Nanobody variants against a Rhizobiaceae BON domain-containing protein

The target is a BON domain-containing protein from Rhizobiaceae.

Target sequence, possibly a single domain of the protein: MVFKEGTFHGEVPEHFDGPHPALLETAVADALAAAGTIDPSDVAVTCEKGTVFLTGRVGSPEEIERAIAIAASVAGVKAVESKLSAG

Starting nanobody, numbered sequentially along the chain: DVQLVESGGGLVQPGGSLRLSCAASGFTISNYYMGWFRQAPGKEREFIGAILPSGGLLFYAISEKGRFTISRDNSKNTLYLQMNSLRPEDTAVYYCAKTDSNSVGFSEYYDYWGQGTLVTVSS

Here is the predicted structure of the unmutated complex.
């Protein structure tokens, strides 16, 4: 299977303006890890059409807010759906 | 009963400013993810931004240029949207919304809505 970024270079309709989902997942996961304000080891990140899905566990309700804010800050993210639990 | 009532809309010239209010009843706004949206004629509702229980702010791309900010007054249970440097493309009905979830960005995540307040930016 050959991964192509051809759609990234303007062949795609105007409403598709984000990076490939796998690249966005990596960018969000990296941002969570780099932030230093949450423990991301039990957080799973998936992306679909600009939506970031966060599942898993963090240490506190405040960490849920931080994770959402960090994910939302990444370029190309249009929405964050969180099913994180705390504790 | 949860209610949200927006106010403060009106006609304003390009470059002007408006502050919209969203009076909430039936719940305490500081406990929830509260959002502002807008809907221009013929378009989908567009996420502007949210305020988190901690007071943290999230903005979608149009707000990243520093024209809009969100605040709240917990003693009045009221959410605000301050809009500066208004442009004709900001003409829309503006809505505040409450979600019971920890999700942001799409209108489908929000369970309760106000009726909206119209902002018209025109010479």
């Amino acid at each position: 299977m050959v991964f192509k970024e051809g759609t990234f270079h303007g062949e795609v309709p105007e409403h598709f303006d984000g990076p490939h989902p796998a690249l966005l997942e990596t960018a969000v996961a990296d941002a969570l890890a780099a932030a230093g304000t949450i423990d991301p080891s039990d957080v799973a990140v998936t992306c679909e059409k600009g939506t970031v899905f966060l599942t898993g566990r963090v240490g506190s309700p405040e960490e849920i807010e931080r994770a959402i804010a960090i994910a939302a800050s990444v370029a190309g993210v249009k929405a964050v759906e969180s099913k994180l639990s705390a504790g | 009963d949860v209610q949200l009532v927006e106010s403060g809309g009106g006609l304003v010239q390009p470059g002007g400013s408006l502050r919209l209010s969203c009076a909430a009843s039936g719940f305490t706004i500081s406990n929830y993810y509260m959002g502002w949206f807008r809907q221009a004629p013929g378009k989908e509702r567009e996420f502007i931004g949210a305020i988190l229980p901690s007071g943290g702010l999230l903005f979608y791309a149009i707000s990243e240029k520093g024209r809009f900010t969100i605040s709240r007054d917990n003693s009045k249970n009221t959410l605000y949207l301050q809009m500066n440097s208004l442009r004709p493309e900001d003409t829309a009905v503006y809505y505040c919304a409450k979600t019971d979830s920890n999700s942001v960005g799409f209108s489908e995540y929000y369970d309760y809505w106000g009726q909206g307040t119209l902002v018209t930016v025109s010479s």

Nothing here is measured experimentally: both the structures and the effects on binding are computational predictions.

1. Under Leu58Tyr, binding to the target is predicted to be worse. In the starting design, Leu58 of the binder's CDR2 rests against Ala69 and Ala72 on a target helix, whereas the tyrosine design has no reliable bound arrangement. Alanines offer a small nonpolar surface, which probably accommodates leucine more easily than a long ring with a polar tip. The starting design remains the current lead.

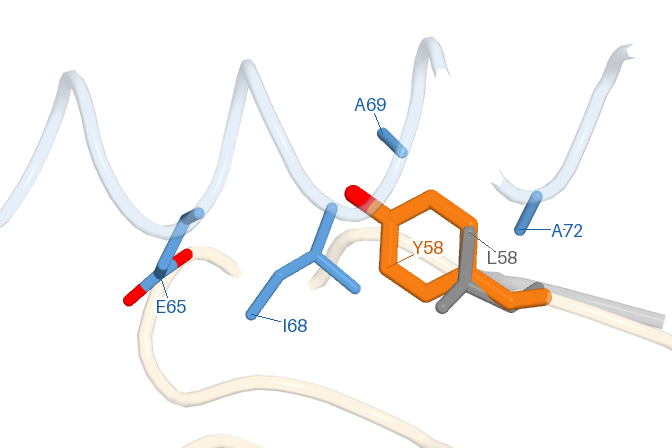
Leu58Tyr, with the old side chain in gray, the new one in orange and target residues Glu65, Ile68, Ala69 and Ala72 in blue. Dashes in these pictures mark polar contacts in a single prediction; the text counts only contacts that most of the models share.

2. Should the binder carry Tyr109His, its affinity is expected to fall. Tyr109, in CDR3, lies against Glu81 on a target strand and hydrogen-bonds to it. With histidine, the binder cannot be placed with confidence. Histidine can also donate a hydrogen bond, but it may be too short to reach the glutamate. Tyr109 stays.

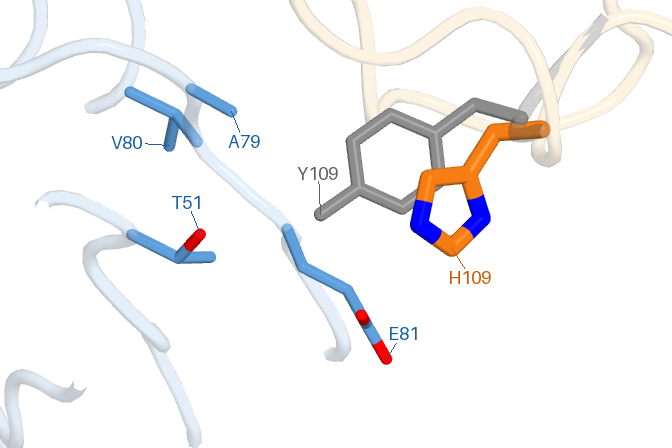
Tyr109His laid onto the earlier design's pose, near target Thr51, Ala79, Val80 and Glu81.

3. As I read the prediction, Pro53Asn makes little difference to binding. Pro53, in CDR2, sits against Glu65 of the target helix. Asparagine keeps that contact and adds a backbone hydrogen bond to the same glutamate while the binder shifts. The new bond may be offset by the loss of proline's rigidity, and the mutation is not carried forward.

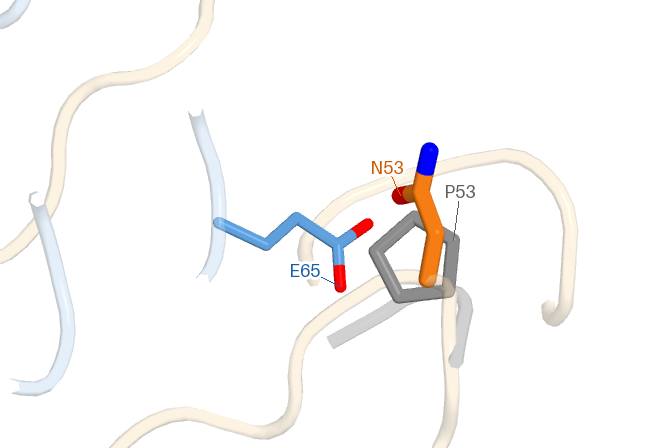
Pro53Asn beside target Glu65.

4. Once Tyr109Asn is in the sequence, computed affinity is lower. The tyrosine that packs against and bonds to target Glu81 is removed, and no dependable complex emerges. Histidine and asparagine are both polar and both shorter than tyrosine, which suggests that this position needs reach and packing surface as well as a donor. The current lead is unchanged.

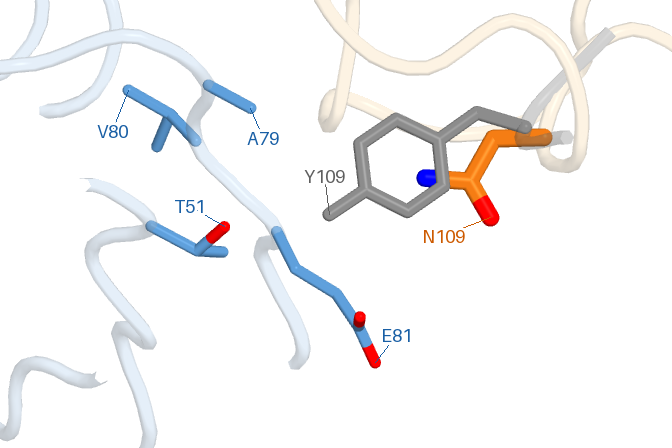
Tyr109Asn overlaid on the earlier design's pose, with target Thr51, Ala79, Val80 and Glu81.

5. With Tyr33Asn introduced, the binder's predicted affinity rises. Tyr33, in CDR1, leans on target Ile68, while asparagine makes no lasting contact with the target. The binder repositions so that, in CDR3, Asn102 meets target Ile68 and Phe106 meets target Thr51. Removing the bulky ring may let CDR3 settle more closely, so a residue that touches the target is not necessarily helping. This design becomes the current lead.

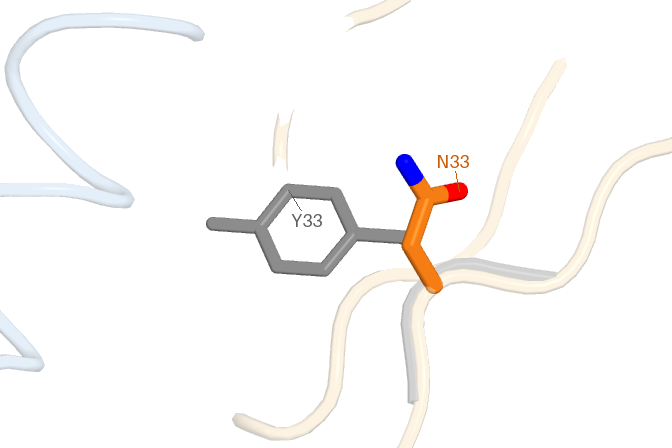
Tyr33Asn, with the old binder laid onto the new pose and no target residue close enough to draw.

6. Under Ser103Ile, modelled binding is far worse. Ser103, in CDR3, fits against target Glu81 and hydrogen-bonds to the backbone of target Ser82. The isoleucine design yields no trustworthy placement. Its side chain cannot form a hydrogen bond, and its branched bulk probably crowds the strand that serine approaches closely. Ser103 is retained.

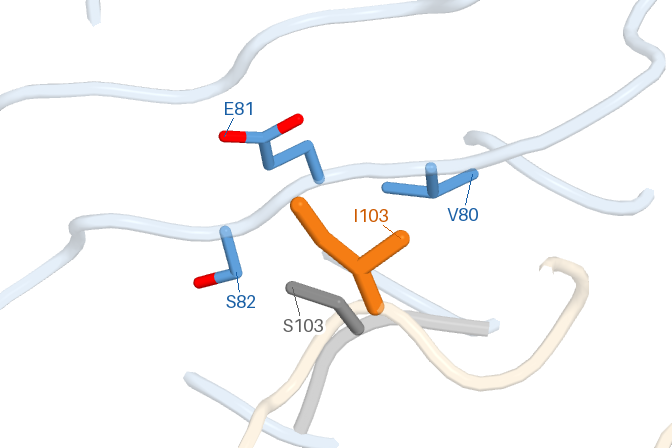
Ser103Ile laid onto the earlier design's pose, beside target Val80, Glu81 and Ser82.

7. Should the binder carry Gly56Ile, its affinity is predicted to rise. Gly56, in CDR2, has no persistent contact with the target. Isoleucine, with a shift in pose, packs against Glu65 and Arg66 of the target helix. Both are charged at their tips but have hydrocarbon stems, which plausibly give a nonpolar side chain something to cover. The current lead is now Tyr33Asn/Gly56Ile.

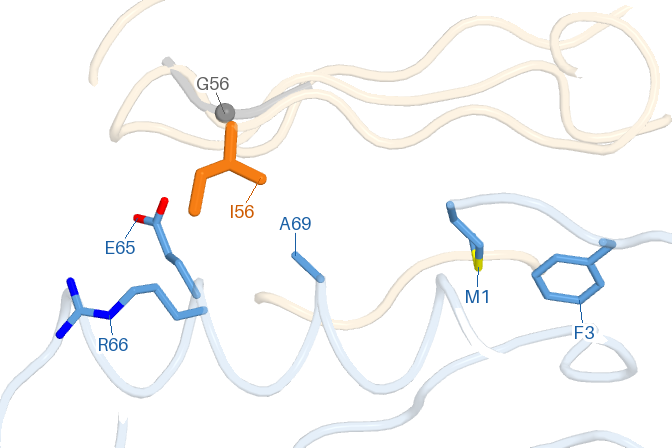
Gly56Ile among target Met1, Phe3, Glu65, Arg66 and Ala69.

8. Once Ile56Leu is in place, affinity is expected to be lower. Leucine still touches target Glu65 and Arg66 and also reaches Ala69. As the binder moves, its Leu58 and Val104 pick up target Ile68 and its framework Tyr60 picks up target Ala72, but its Pro53 loses Glu65. Isoleucine's branching near the backbone may hold CDR2 in a better position, although the added contacts alone would not suggest a loss. Ile56 stays.

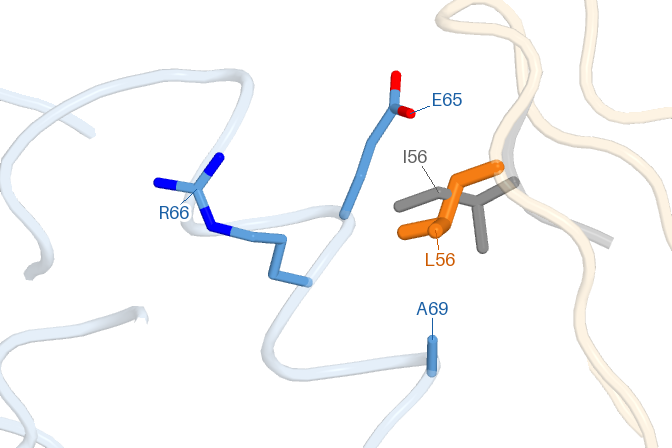
Ile56Leu next to target Glu65, Arg66 and Ala69.

9. The way I see it, Leu58Tyr, now made in the current lead, is a large predicted loss for binding. Leucine here contacts target Ala69. Tyrosine contacts Ala72 instead, and the binder shifts, bringing its Val104 against target Ile68. Tyrosine has now fared poorly in two backgrounds, which supports the idea that this face of the helix leaves little room for its ring at position 58. The mutation is dropped.

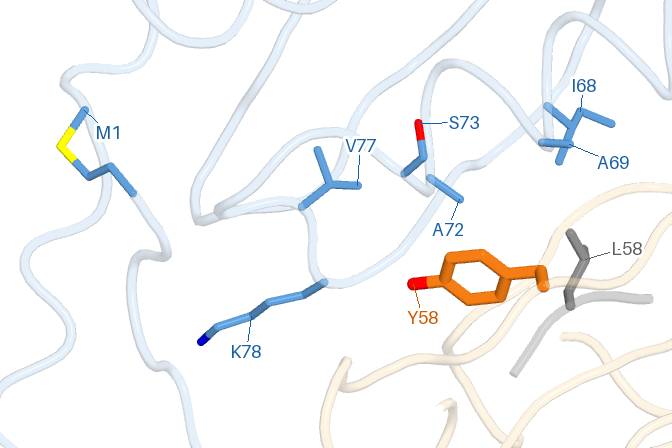
Leu58Tyr with nearby target residues, including Ile68, Ala69, Ala72 and Ser73.

10. With Phe59Ile introduced, computed affinity holds roughly steady. Phe59, in CDR2, shares a main-chain hydrogen bond with target Val2, whereas isoleucine has no consistent contact. The pose changes and binder Val104 gains target Ile68. Either the bond near the target's N terminus is worth little or the new packing compensates for it. The current lead keeps Phe59.

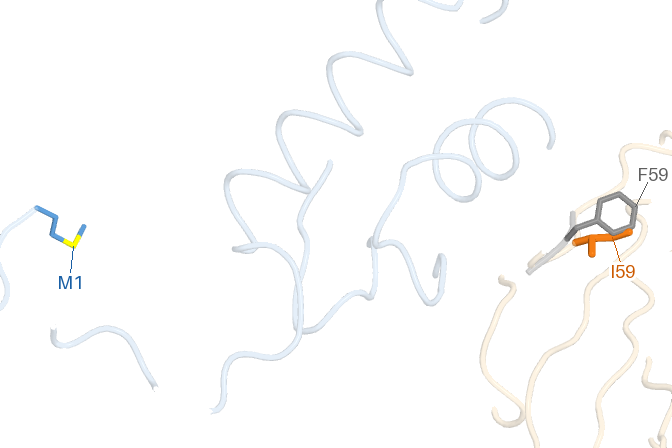
Phe59Ile shown with target Met1.

11. Under Gly105Leu, binding is predicted to be much worse. Gly105, in CDR3, only grazes target Met1, Lys78 and Ala79, and the leucine design has no convincing bound structure. The glycine follows binder Val104, whose backbone pairs with the target strand, so its small size or conformational freedom may be what permits that close approach. Gly105 is kept.

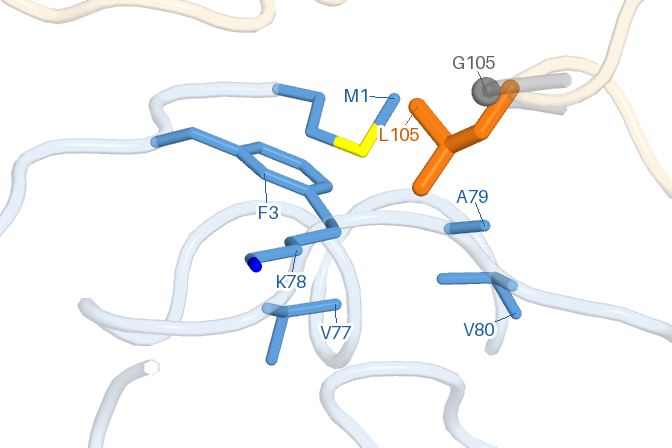
Gly105Leu overlaid on the earlier design's pose, near target residues including Met1, Lys78, Ala79 and Val80.

12. Should the binder carry Leu52Asn, its modelled affinity falls sharply. Leu52, in CDR2, lies against target Glu65, and with asparagine the binder's position becomes uncertain. A polar amide might seem a natural partner for glutamate, but the result suggests that nonpolar packing matters more here, whether against the glutamate's stem or in supporting the loop. Leu52 stays.

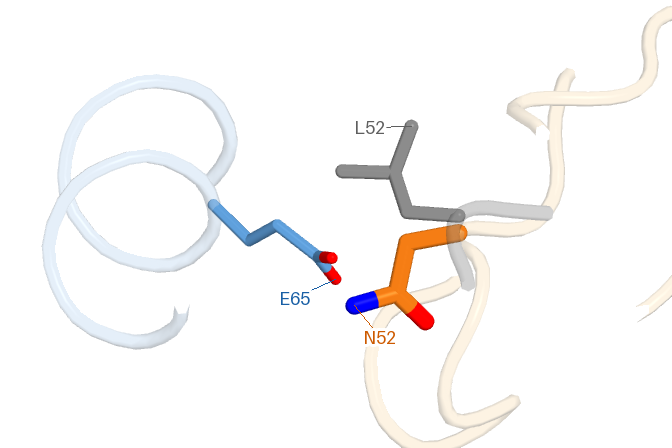
Leu52Asn laid onto the earlier design's pose, beside target Glu65.

13. On my reading, Leu58Pro is a predicted gain for binding. Leucine rests on target Ala69, while proline only brushes Ala69 and Ala72. The binder resettles, and its neighbouring Phe59 comes against target Ala72. A compact residue that restricts the backbone may help bring that ring to the helix, which would also fit the poor showing of bulky tyrosine at position 58. The current lead becomes Tyr33Asn/Gly56Ile/Leu58Pro.

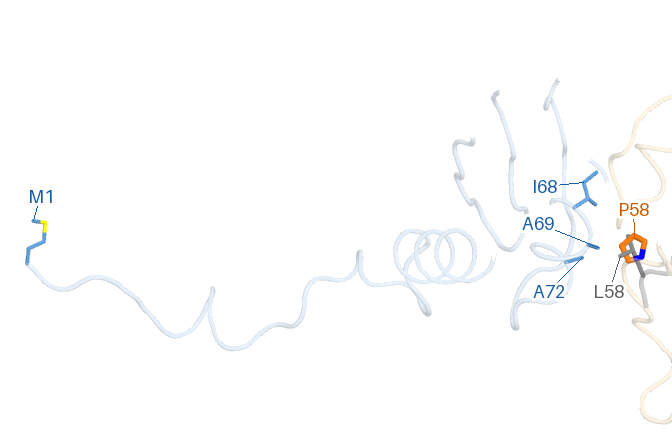
Leu58Pro with target Met1, Ile68, Ala69 and Ala72.

14. Once Pro53Arg is in the sequence, predicted affinity is lower. Proline packs against target Glu65, but arginine makes only glancing contact with it, and no salt bridge appears despite the opposite charges. Since asparagine is tolerated here in an earlier background, the likelier cause is weaker packing rather than a strict need for proline. Pro53 is retained.

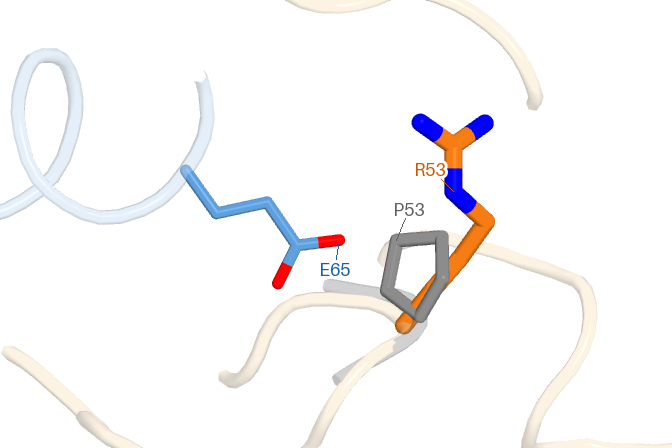
Pro53Arg beside target Glu65.

15. With Phe106Arg introduced, the binder's computed affinity rises. Both the old and the new side chain at this CDR3 position lie against target Ala79, so the contacts do not explain the gain. Arginine's long stem may preserve the packing while its charged end suits the solvent or the generally acidic target, but that is conjecture. Phe106Arg joins the current lead.

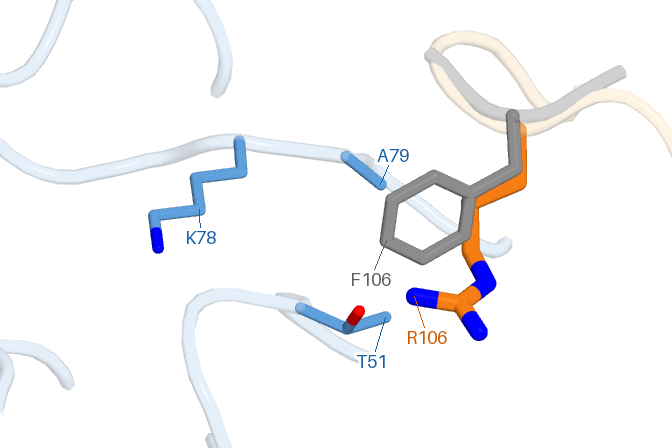
Phe106Arg near target Thr51, Lys78 and Ala79.

16. Under Val104Leu, binding is expected to be far worse. Val104, in CDR3, both packs against target Val80 and pairs with it backbone to backbone. Leucine keeps the hydrogen bonding but packs against target Ile68 instead. Elsewhere, binder Pro58 gains target Ala69 and binder Ile56 loses target Arg66. The longer side chain seems to spoil a close fit between strand and helix, and Val104 stays.

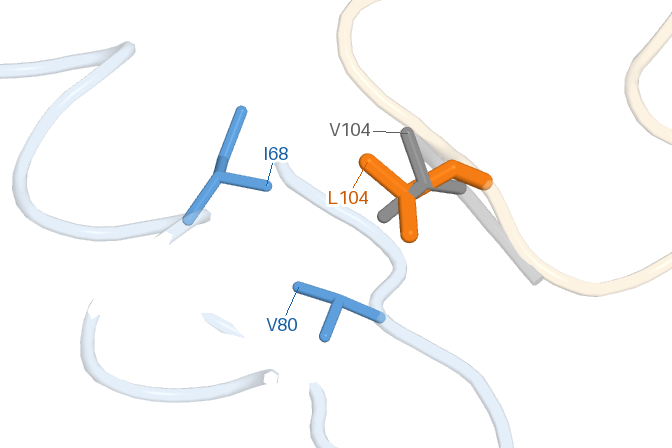
Val104Leu with target Ile68 and Val80.

17. Should the binder carry Val104Trp, its predicted affinity drops steeply. Tryptophan preserves valine's backbone bond and packing with target Val80, and extends to Ile68, Ala72 and Ala79. However, binder Phe59 loses its hold on target Val77, Lys78 and Ala79. The large ring appears to gain its contacts at Phe59's expense and, like leucine, is probably too big for the site. The mutation is not kept.

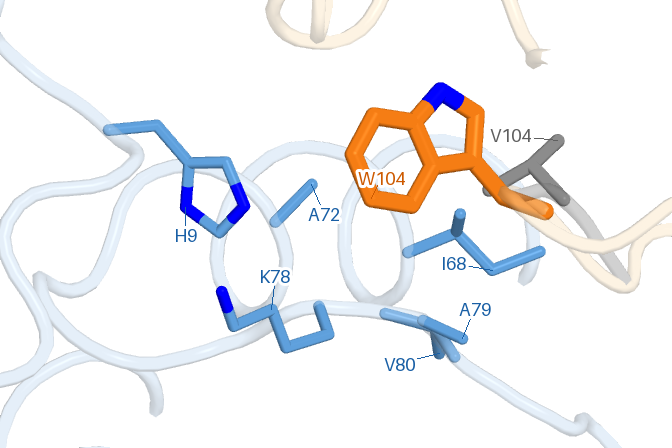
Val104Trp, with the old binder laid onto the new pose, among target residues including Ile68, Ala72, Ala79 and Val80.

The best design overall is Tyr33Asn/Gly56Ile/Leu58Pro/Phe106Arg. It is predicted to bind far better than the starting nanobody, and its interface is modelled with confidence.

Final sequence: DVQLVESGGGLVQPGGSLRLSCAASGFTISNYNMGWFRQAPGKEREFIGAILPSGILPFYAISEKGRFTISRDNSKNTLYLQMNSLRPEDTAVYYCAKTDSNSVGRSEYYDYWGQGTLVTVSS

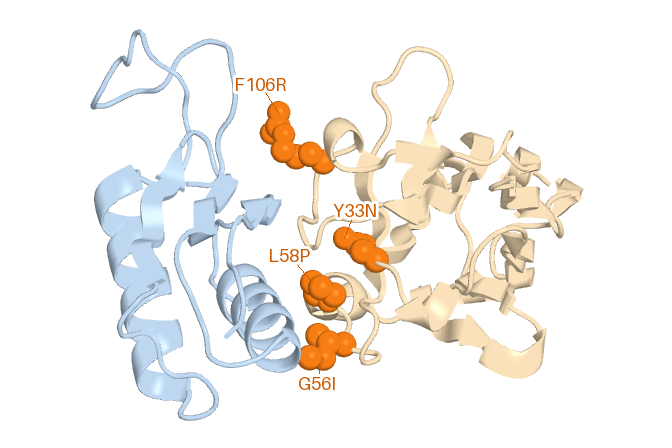
The whole final complex, with the target in pale blue, the binder in pale orange and the side chains that differ from the start as orange spheres.

The predictions favor a binder that engages both the target helix from Ile64 to Ala72 and the strand from Ala79 to Ser82. On the helix, target Glu65 is the focus: binder Leu52, Pro53 and Ile56 pack around it, and Ser54 hydrogen-bonds to it. Nonpolar side chains of the right shape do well here, with leucine preferred to asparagine at 52 and isoleucine to glycine or leucine at 56. Proline is favored at 58 and rests on target Ile68 in the final model, while binder Phe59 spans target Ala72, Val77, Lys78 and Ala79. The smaller asparagine is preferred to tyrosine at 33, and binder Asn102 covers target Ile64 and Ile68. Ser54 and Asn102 are never varied, so their preferences remain untested.

Along the strand, the predictions favor small residues at binder positions 103 to 105: serine to bond to the backbone of target Ser82, valine to pair with target Val80, and glycine beside it. Arginine is preferred to phenylalanine at 106, over target Ala79, and position 109 does best with tyrosine reaching target Glu81. The changes to avoid are added bulk at 103 to 105, tyrosine at 58, asparagine at 52, arginine at 53 and shorter polar residues at 109. Extra contacts alone are a poor guide on this target, where predicted binding seems to depend on how well each side chain lets its neighbours fit.